The target was the acyl carrier protein of Ureaplasma.

Target sequence: MDVRQTISKIAQQKKINLNQLVNEEANLKTLGIDSLAAMDLIVDIEDALNVRLSDEELVSIQTLGDLIKTFEKHV

Starting nanobody, numbered sequentially along the chain: QVQLVESGGGVVQAGGSLRLSCAASGSGYRIVEEAWYRQAPGNVRRLVAAIEVLGGDTNYEDSVRGRFTISRDNAENTVSLQMNSLKPEDTAIYYCNVLAIRHRTHEVTTSWGQGTQVTVSS

In silico complex, binder last:
């Protein structure tokens, strides 16, 4: 399953406006997505792809691009 | 439910150091944030330090900034509080705290350890 497609579907289901995230290099917190909301999104993606990120990987995630590339390593 | 086991408390002279550790266990959860709180006799439980799993940002109570350091050990799934330059006013029960999200249900939960006593003698 395509990671970008999966993230887009989950964001729509959670009513997260990813159009504000057209710049994949923007920091998620700067875009108003706090740590709890970001982790909630990550948990949905983990469940949908049946993968689990390590804590080391999670520490490195700050942007949408980080999120996508990190999950792409597992597919 | 996330289960927490604290260790590292004890008695130390003023100016000394202690390292507290909190091991988190349990499956089906994603930890969002870990923290240390403390409660001195006759006072409310107050935040000492917190660390977010995503991005690794830290936050400290003003009175411990520069003396205490919170960190995570990803390999051992533990959070630690290094306490340097200890003062008698640091005497308290220290509690590990975890904010987590359950996979599948997305239930947000808060878990507390049993507490570990830190006593700083003059």
């Amino acid at each position: 399953m395509d990671v970008r497609q999966t993230i887009s579907k989950i964001a729509q289901q959670k009513k997260i406006n990813l159009n504000q995230l057209v710049n994949e290099e923007a920091n998620l917190k700067t875009l108003g997505i706090d740590s709890l909301a970001a982790m909630d999104l990550i948990v949905d993606i983990e469940d949908a792809l049946n993968v689990r990120l390590s804590d080391e990987e999670l520490v490195s995630i700050q942007t949408l691009g980080d999120l996508i590339k990190t999950f792409e390593k597992h597919v | 439910q996330v289960q927490l086991v604290e260790s590292g408390g004890g008695v130390v002279q003023a100016g000394g150091s202690l390292r507290l550790s909190c091991a988190a266990s349990g499956s089906g959860y994603r930890i969002v944030e870990e923290a240390w709180y403390r409660q001195a006799p006759g006072n409310v439980r107050r935040l000492v330090a917190a660390i977010e799993v995503l991005g690794g940002d830290t936050n400290y109570e003003d009175s411990v900034r520069g003396r205490f350091t919170i960190s995570r050990d990803n390999a051992e799934n533990t959070v630690s509080l290094q306490m340097n330059s200890l003062k008698p006013e640091d005497t308290a029960i220290y509690y590990c705290n975890v904010l987590a999200i359950r996979h599948r249900t997305h239930e947000v939960t808060t878990s507390w350890g049993q507490g570990t006593q830190v006593t700083v003698s003059s």

All structures and binding effects described here were computed, not measured.

The first step made R30→P and V32→A in the binder's CDR1. R30 had formed salt bridges with target E46 and D55, hydrogen-bonded to the L53 backbone and rested against M39, V43 and L58; V32 had touched target L36 and M39. The variant was predicted to bind more weakly than the starting design, which remained the reference. Both new residues touched only target M39, and the loss of arginine's polar network was a likely cause.

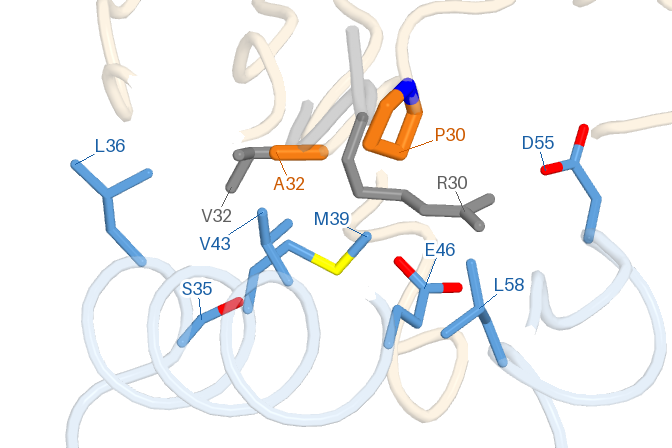
R30→P and V32→A near target M39, E46 and D55, with old side chains gray, new ones orange and target residues blue. Here and below, any dashes link polar atoms that lie close in one sampled model; the text follows the consensus of the predictions, so the two can differ.

The next step paired R30→W, replacing the same arginine, with R104→I in CDR3, where R104 had formed a salt bridge with target D47. Predicted binding was far worse. The binder could not be placed reliably on the target, so no contacts could explain the result.

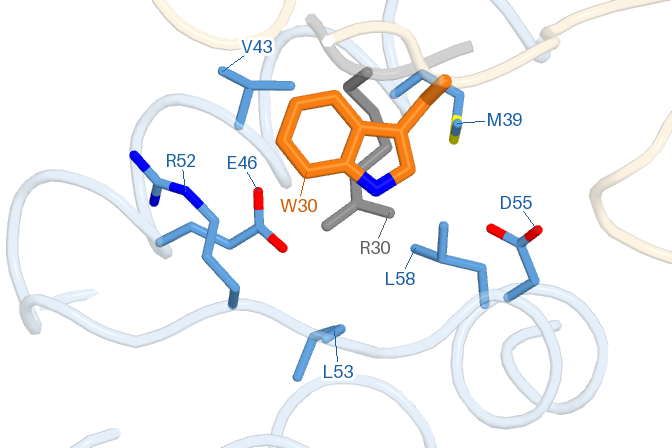
R30→W with target M39, E46 and D55.

Step three combined I101→P and R104→Q, replacing an isoleucine that lay against target L36, M39, D40 and V43, and the partner of target D47. The pair was predicted to weaken binding. P101 touched only target L36, Q104 made no lasting contact, and binder H103 lost its hydrogen bonds to target E46 and R52. Proline may have distorted the loop.

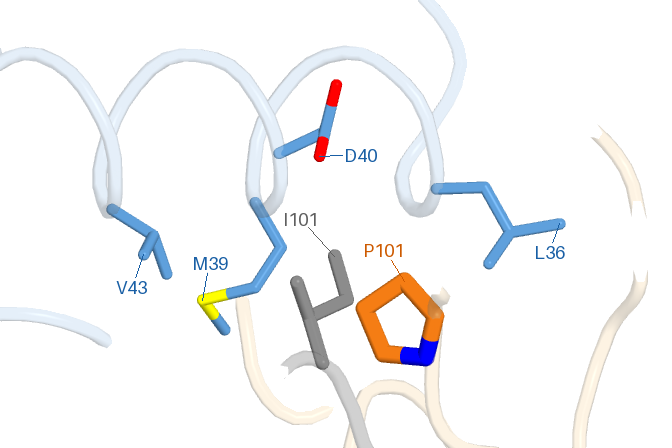
I101→P with target L36, M39, D40 and V43.

I101→T, on the same target patch, was then tested with G56→P in CDR2, whose glycine had grazed target V59. Predicted binding was essentially unchanged. T101 only brushed the patch and P56 found no stable partner, while binder V32 and E52 gained contacts with target S35 that perhaps compensated.

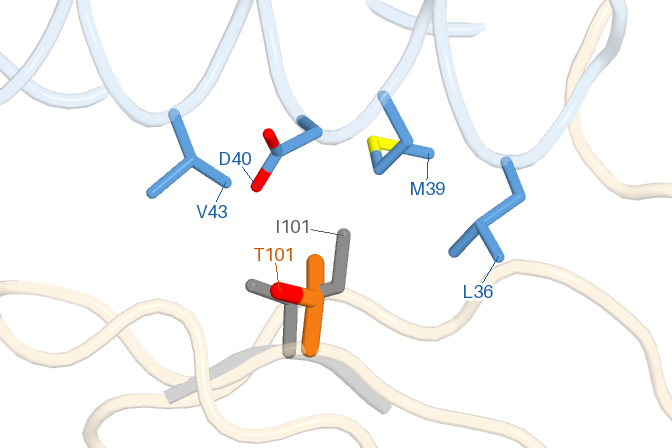
I101→T beside target L36, M39, D40 and V43.

In step five, I101→G removed the side chain from that patch, and D57→S replaced the binder's salt-bridge partner for target K29. The design was predicted to bind worse. S57 hydrogen-bonded to that lysine, but G101 made no persistent contact, and binder R30 and H103 no longer rested on target V43. A looser loop or the missing charge could have been responsible.

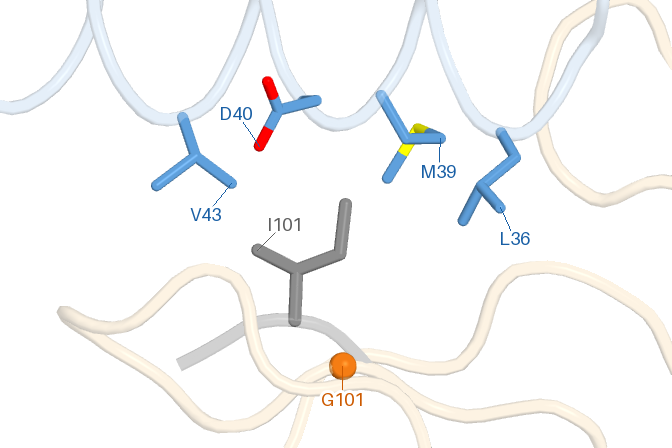
I101→G near target L36, M39, D40 and V43.

Step six joined I101→K, again on that patch, to H106→Y. Binder H106 had hydrogen-bonded to target D40 and D44 and touched V43. These mutations were predicted to weaken binding. K101 formed a salt bridge with target D40 but gave up the hydrophobic contacts, and Y106 merely grazed target K14. The new charge pair apparently did not repay those losses.

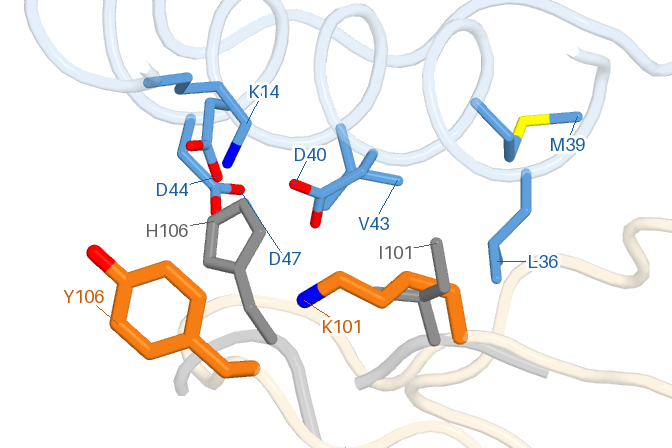
I101→K and H106→Y with target K14, D40, V43 and D44.

V32→T and L54→F followed. Binder V32 had touched target L36 and M39, and binder L54 had lain against target A38, I42, L58 and I61. The variant was predicted to bind about as well as the reference. T32, similar in shape to valine, kept both contacts. F54 gained target S35 and M39 but left L58, suggesting an even exchange.

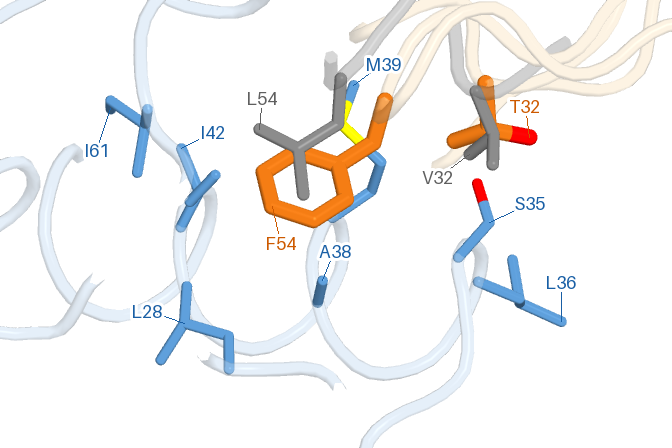
L54→F and V32→T among target S35, L36, A38, M39 and I42.

Step eight made L54→T and I101→V, shrinking the side chains that faced target I42 and L58, and target L36 through V43, respectively. Predicted binding held steady. T54 made only glancing contacts and V101 kept just target V43. Binder V32 and V108 reached target S35 and L36, possibly offsetting the losses.

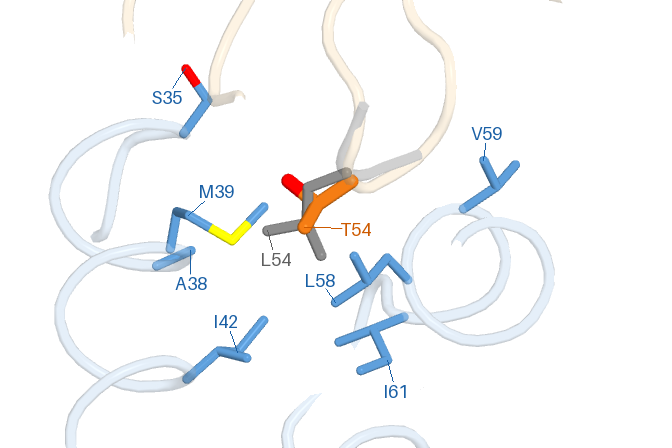
L54→T with target A38, I42, L58 and I61.

Step nine introduced G55→W and R104→A. Binder G55 had shared a backbone hydrogen bond with target V59, and R104 had engaged target D47 through both side chain and backbone. The design was predicted to bind more tightly and became the reference. W55 spread across target L28, K29, I33, D34, S35 and A38 and hydrogen-bonded to the I61 backbone. A104 kept the backbone bond, shedding both the salt bridge and a like charge near target R52. The surface covered by the indole was the likeliest source of the gain, although neither mutation was tested alone.

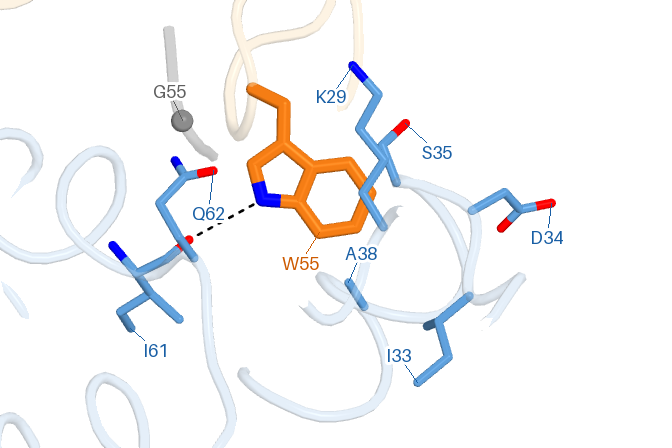
G55→W with target K29, I33, S35, A38 and I61.

On this background, I101→A and H106→G trimmed the side chains lying on the target's L36–V43 patch and bonding to its D40 and D44. No clear change in binding was predicted. Both new residues only skimmed the target, while binder L99 and V108 met target L36. Neighbouring residues thus seemed able to make up for a small side chain at 101.

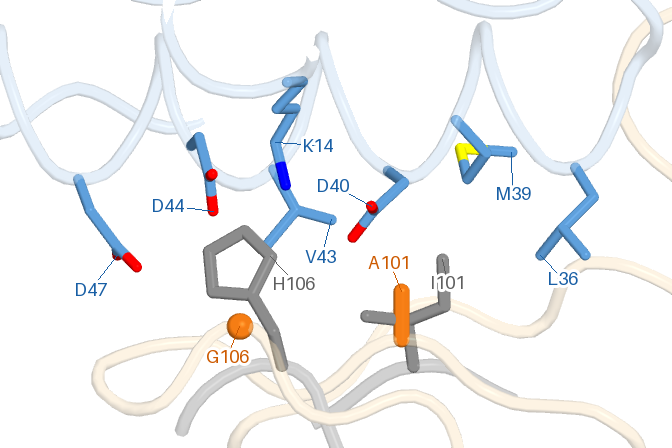
H106→G and I101→A near target L36, D40, V43 and D44.

Step eleven made G56→Q, at a glycine with no regular target contact, and H106→N, at the histidine bonded to target D40 and D44. The pair was predicted to strengthen binding, and both mutations were carried forward. Q56 lay against target V59, N106 preserved both hydrogen bonds, and framework residues R72 and N74 engaged target D55. Added contact around CDR2, with the polar bonds intact, plausibly explained the gain.

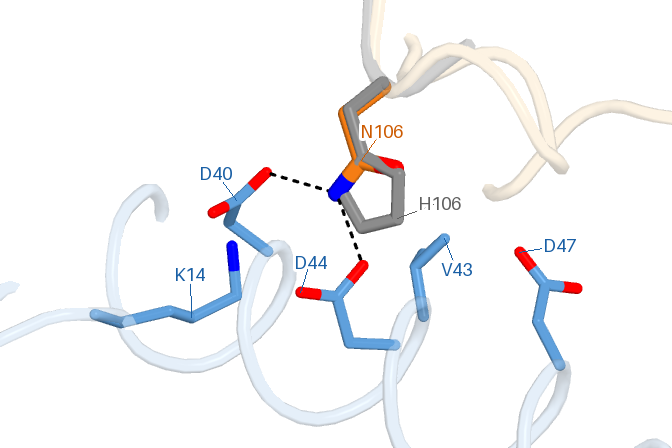
H106→N with target D40, V43 and D44.

Next came L54→K and I101→V. In the new reference, L54 touched target M39, I42 and L58, and I101 held its original patch. The variant was predicted to bind comparably. K54 lay along target S35, A38 and M39 and hydrogen-bonded to the backbones of L58, V59 and I61. However, V101 kept only target V43 and binder W55 lost some packing, so the changes may have cancelled.

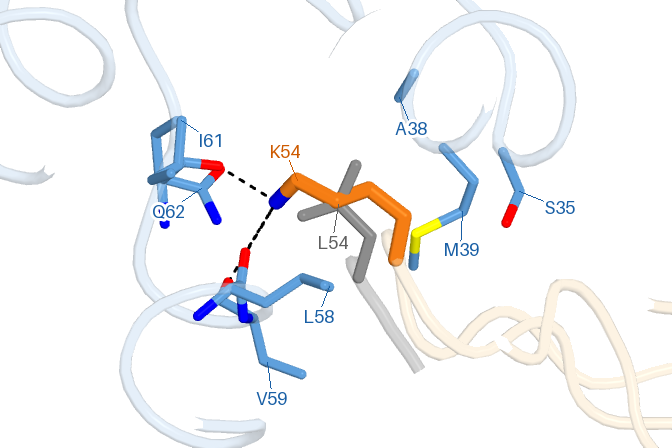
L54→K with target S35, L58, V59 and I61.

Step thirteen tested H103→W and N106→Y. Binder H103 had touched target V43, E46, D47 and R52, hydrogen-bonding to the last two, and N106 had bonded to target D40 and D44. The design was predicted to bind more weakly. W103 made no hydrogen bonds, Y106 shifted to target V43 and D47, and binder A104 lost its backbone bond. As in step six, tyrosine at 106 abandoned the aspartate pair, suggesting a poor fit, though it was never tested alone.

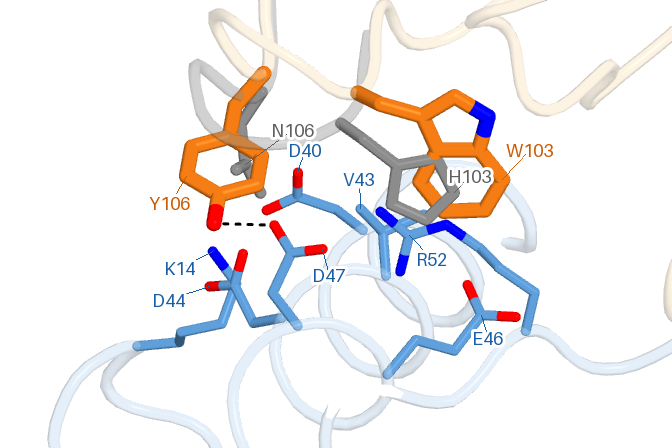
H103→W and N106→Y with target D40, D44, D47 and R52.

H103→Y, at the same histidine, was then combined with L99→R, at a binder position without consistent target contact. Predicted binding stayed level. R99 only grazed target L36, and Y103 rested on target V43 and R52 without hydrogen bonds, implying that the histidine's bonds were dispensable.

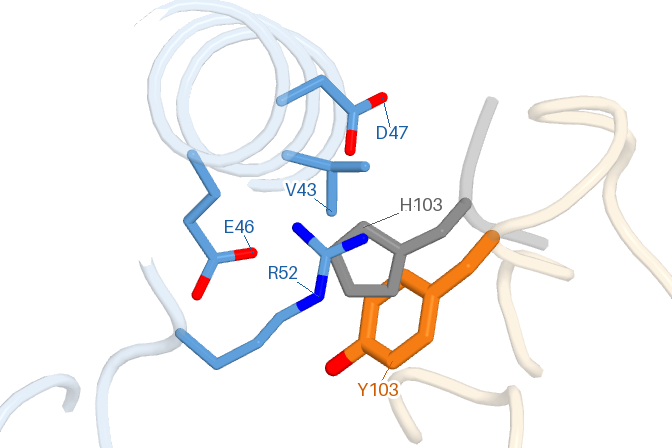
H103→Y with target V43, E46, D47 and R52.

Step fifteen repeated H103→Y alongside R102→H, whose arginine had lightly touched target V43. This design was also predicted to bind much like the reference. Y103 behaved as before and H102 made no sustained contact, so position 102 probably contributed little directly.

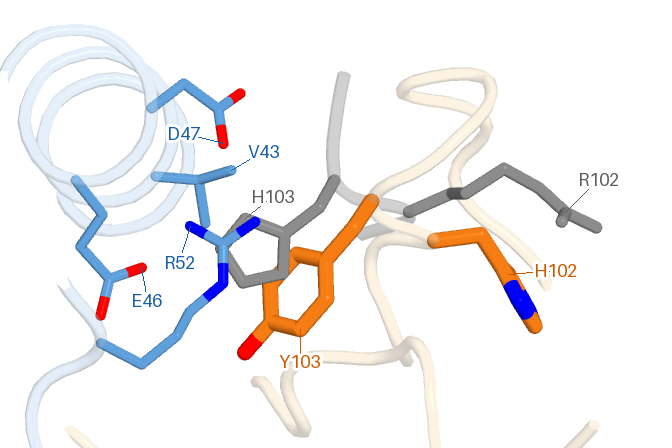
H103→Y and R102→H near target V43, E46, D47 and R52.

Step sixteen made L54→I and A104→R. Binder L54 had touched target M39, I42 and L58, and A104 had offered only a backbone bond to target D47. The variant was predicted to bind better and became the reference. I54 sat against target S35, A38 and M39. The restored R104 kept the backbone bond but lay near the like charge of target R52, without its original salt bridge. Isoleucine may have fitted better beside binder W55, but the contacts did not clearly explain the gain.

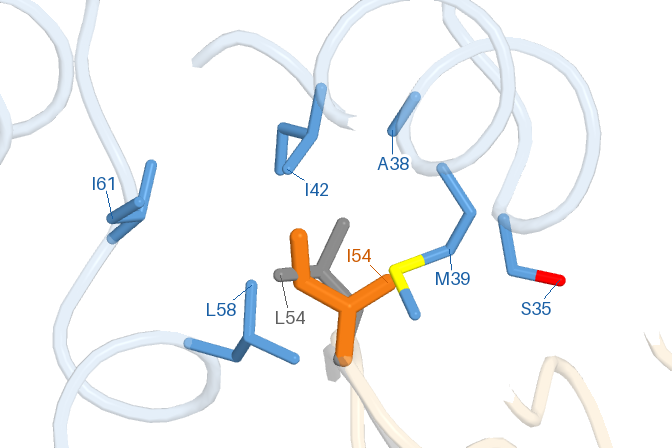
L54→I with target S35, A38, M39, I42 and L58.

Step seventeen introduced R102→Q and R104→W, replacing arginines that had brushed target V43 and made a backbone bond to target D47, respectively. The mutations were predicted to leave binding about the same. Q102 remained marginal, while W104 kept the bond and leaned on the aspartate, suggesting that a positive charge was not required there.

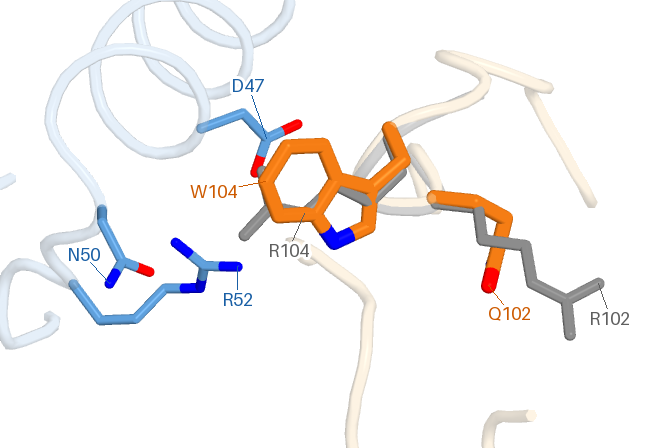
R104→W and R102→Q near target D47, N50 and R52.

The best design was therefore that of step sixteen, carrying L54→I, G55→W, G56→Q and H106→N. It was predicted to bind far more tightly than the starting nanobody, with a confidently modelled interface.

Final sequence: QVQLVESGGGVVQAGGSLRLSCAASGSGYRIVEEAWYRQAPGNVRRLVAAIEVIWQDTNYEDSVRGRFTISRDNAENTVSLQMNSLKPEDTAIYYCNVLAIRHRTNEVTTSWGQGTQVTVSS

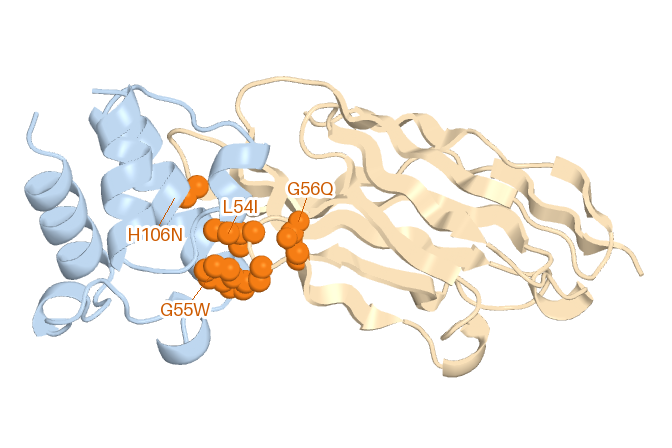
The final complex, with the target pale blue, the binder pale orange and side chains that differ from the start as orange spheres.

Overall, the predictions favored a binder that covered the target's hydrophobic helical surface at L36, M39 and V43 while giving polar partners to the surrounding acidic residues. Binder R30 did both, pairing with target E46 and D55, and binder V32, V53 and I101 added nonpolar contact. In CDR2, the favored combination was isoleucine at 54, tryptophan at 55 over target L28, K29, S35 and A38, and glutamine at 56 against target V59. Binder D57 and R72 supplied salt bridges to target K29 and D55.

In CDR3, the predictions favored a compact hydrogen-bonding residue at 106, facing target D40 and D44, although glycine was tolerated. They accepted histidine or tyrosine at 103; isoleucine, valine, threonine or alanine at 101; and arginine, alanine or tryptophan at 104, each keeping the backbone bond to target D47. They argued against proline or tryptophan at 30, proline, glycine or lysine at 101, tyrosine at 106 and possibly tryptophan at 103. Because every step changed two residues, these single-position preferences remained inferences.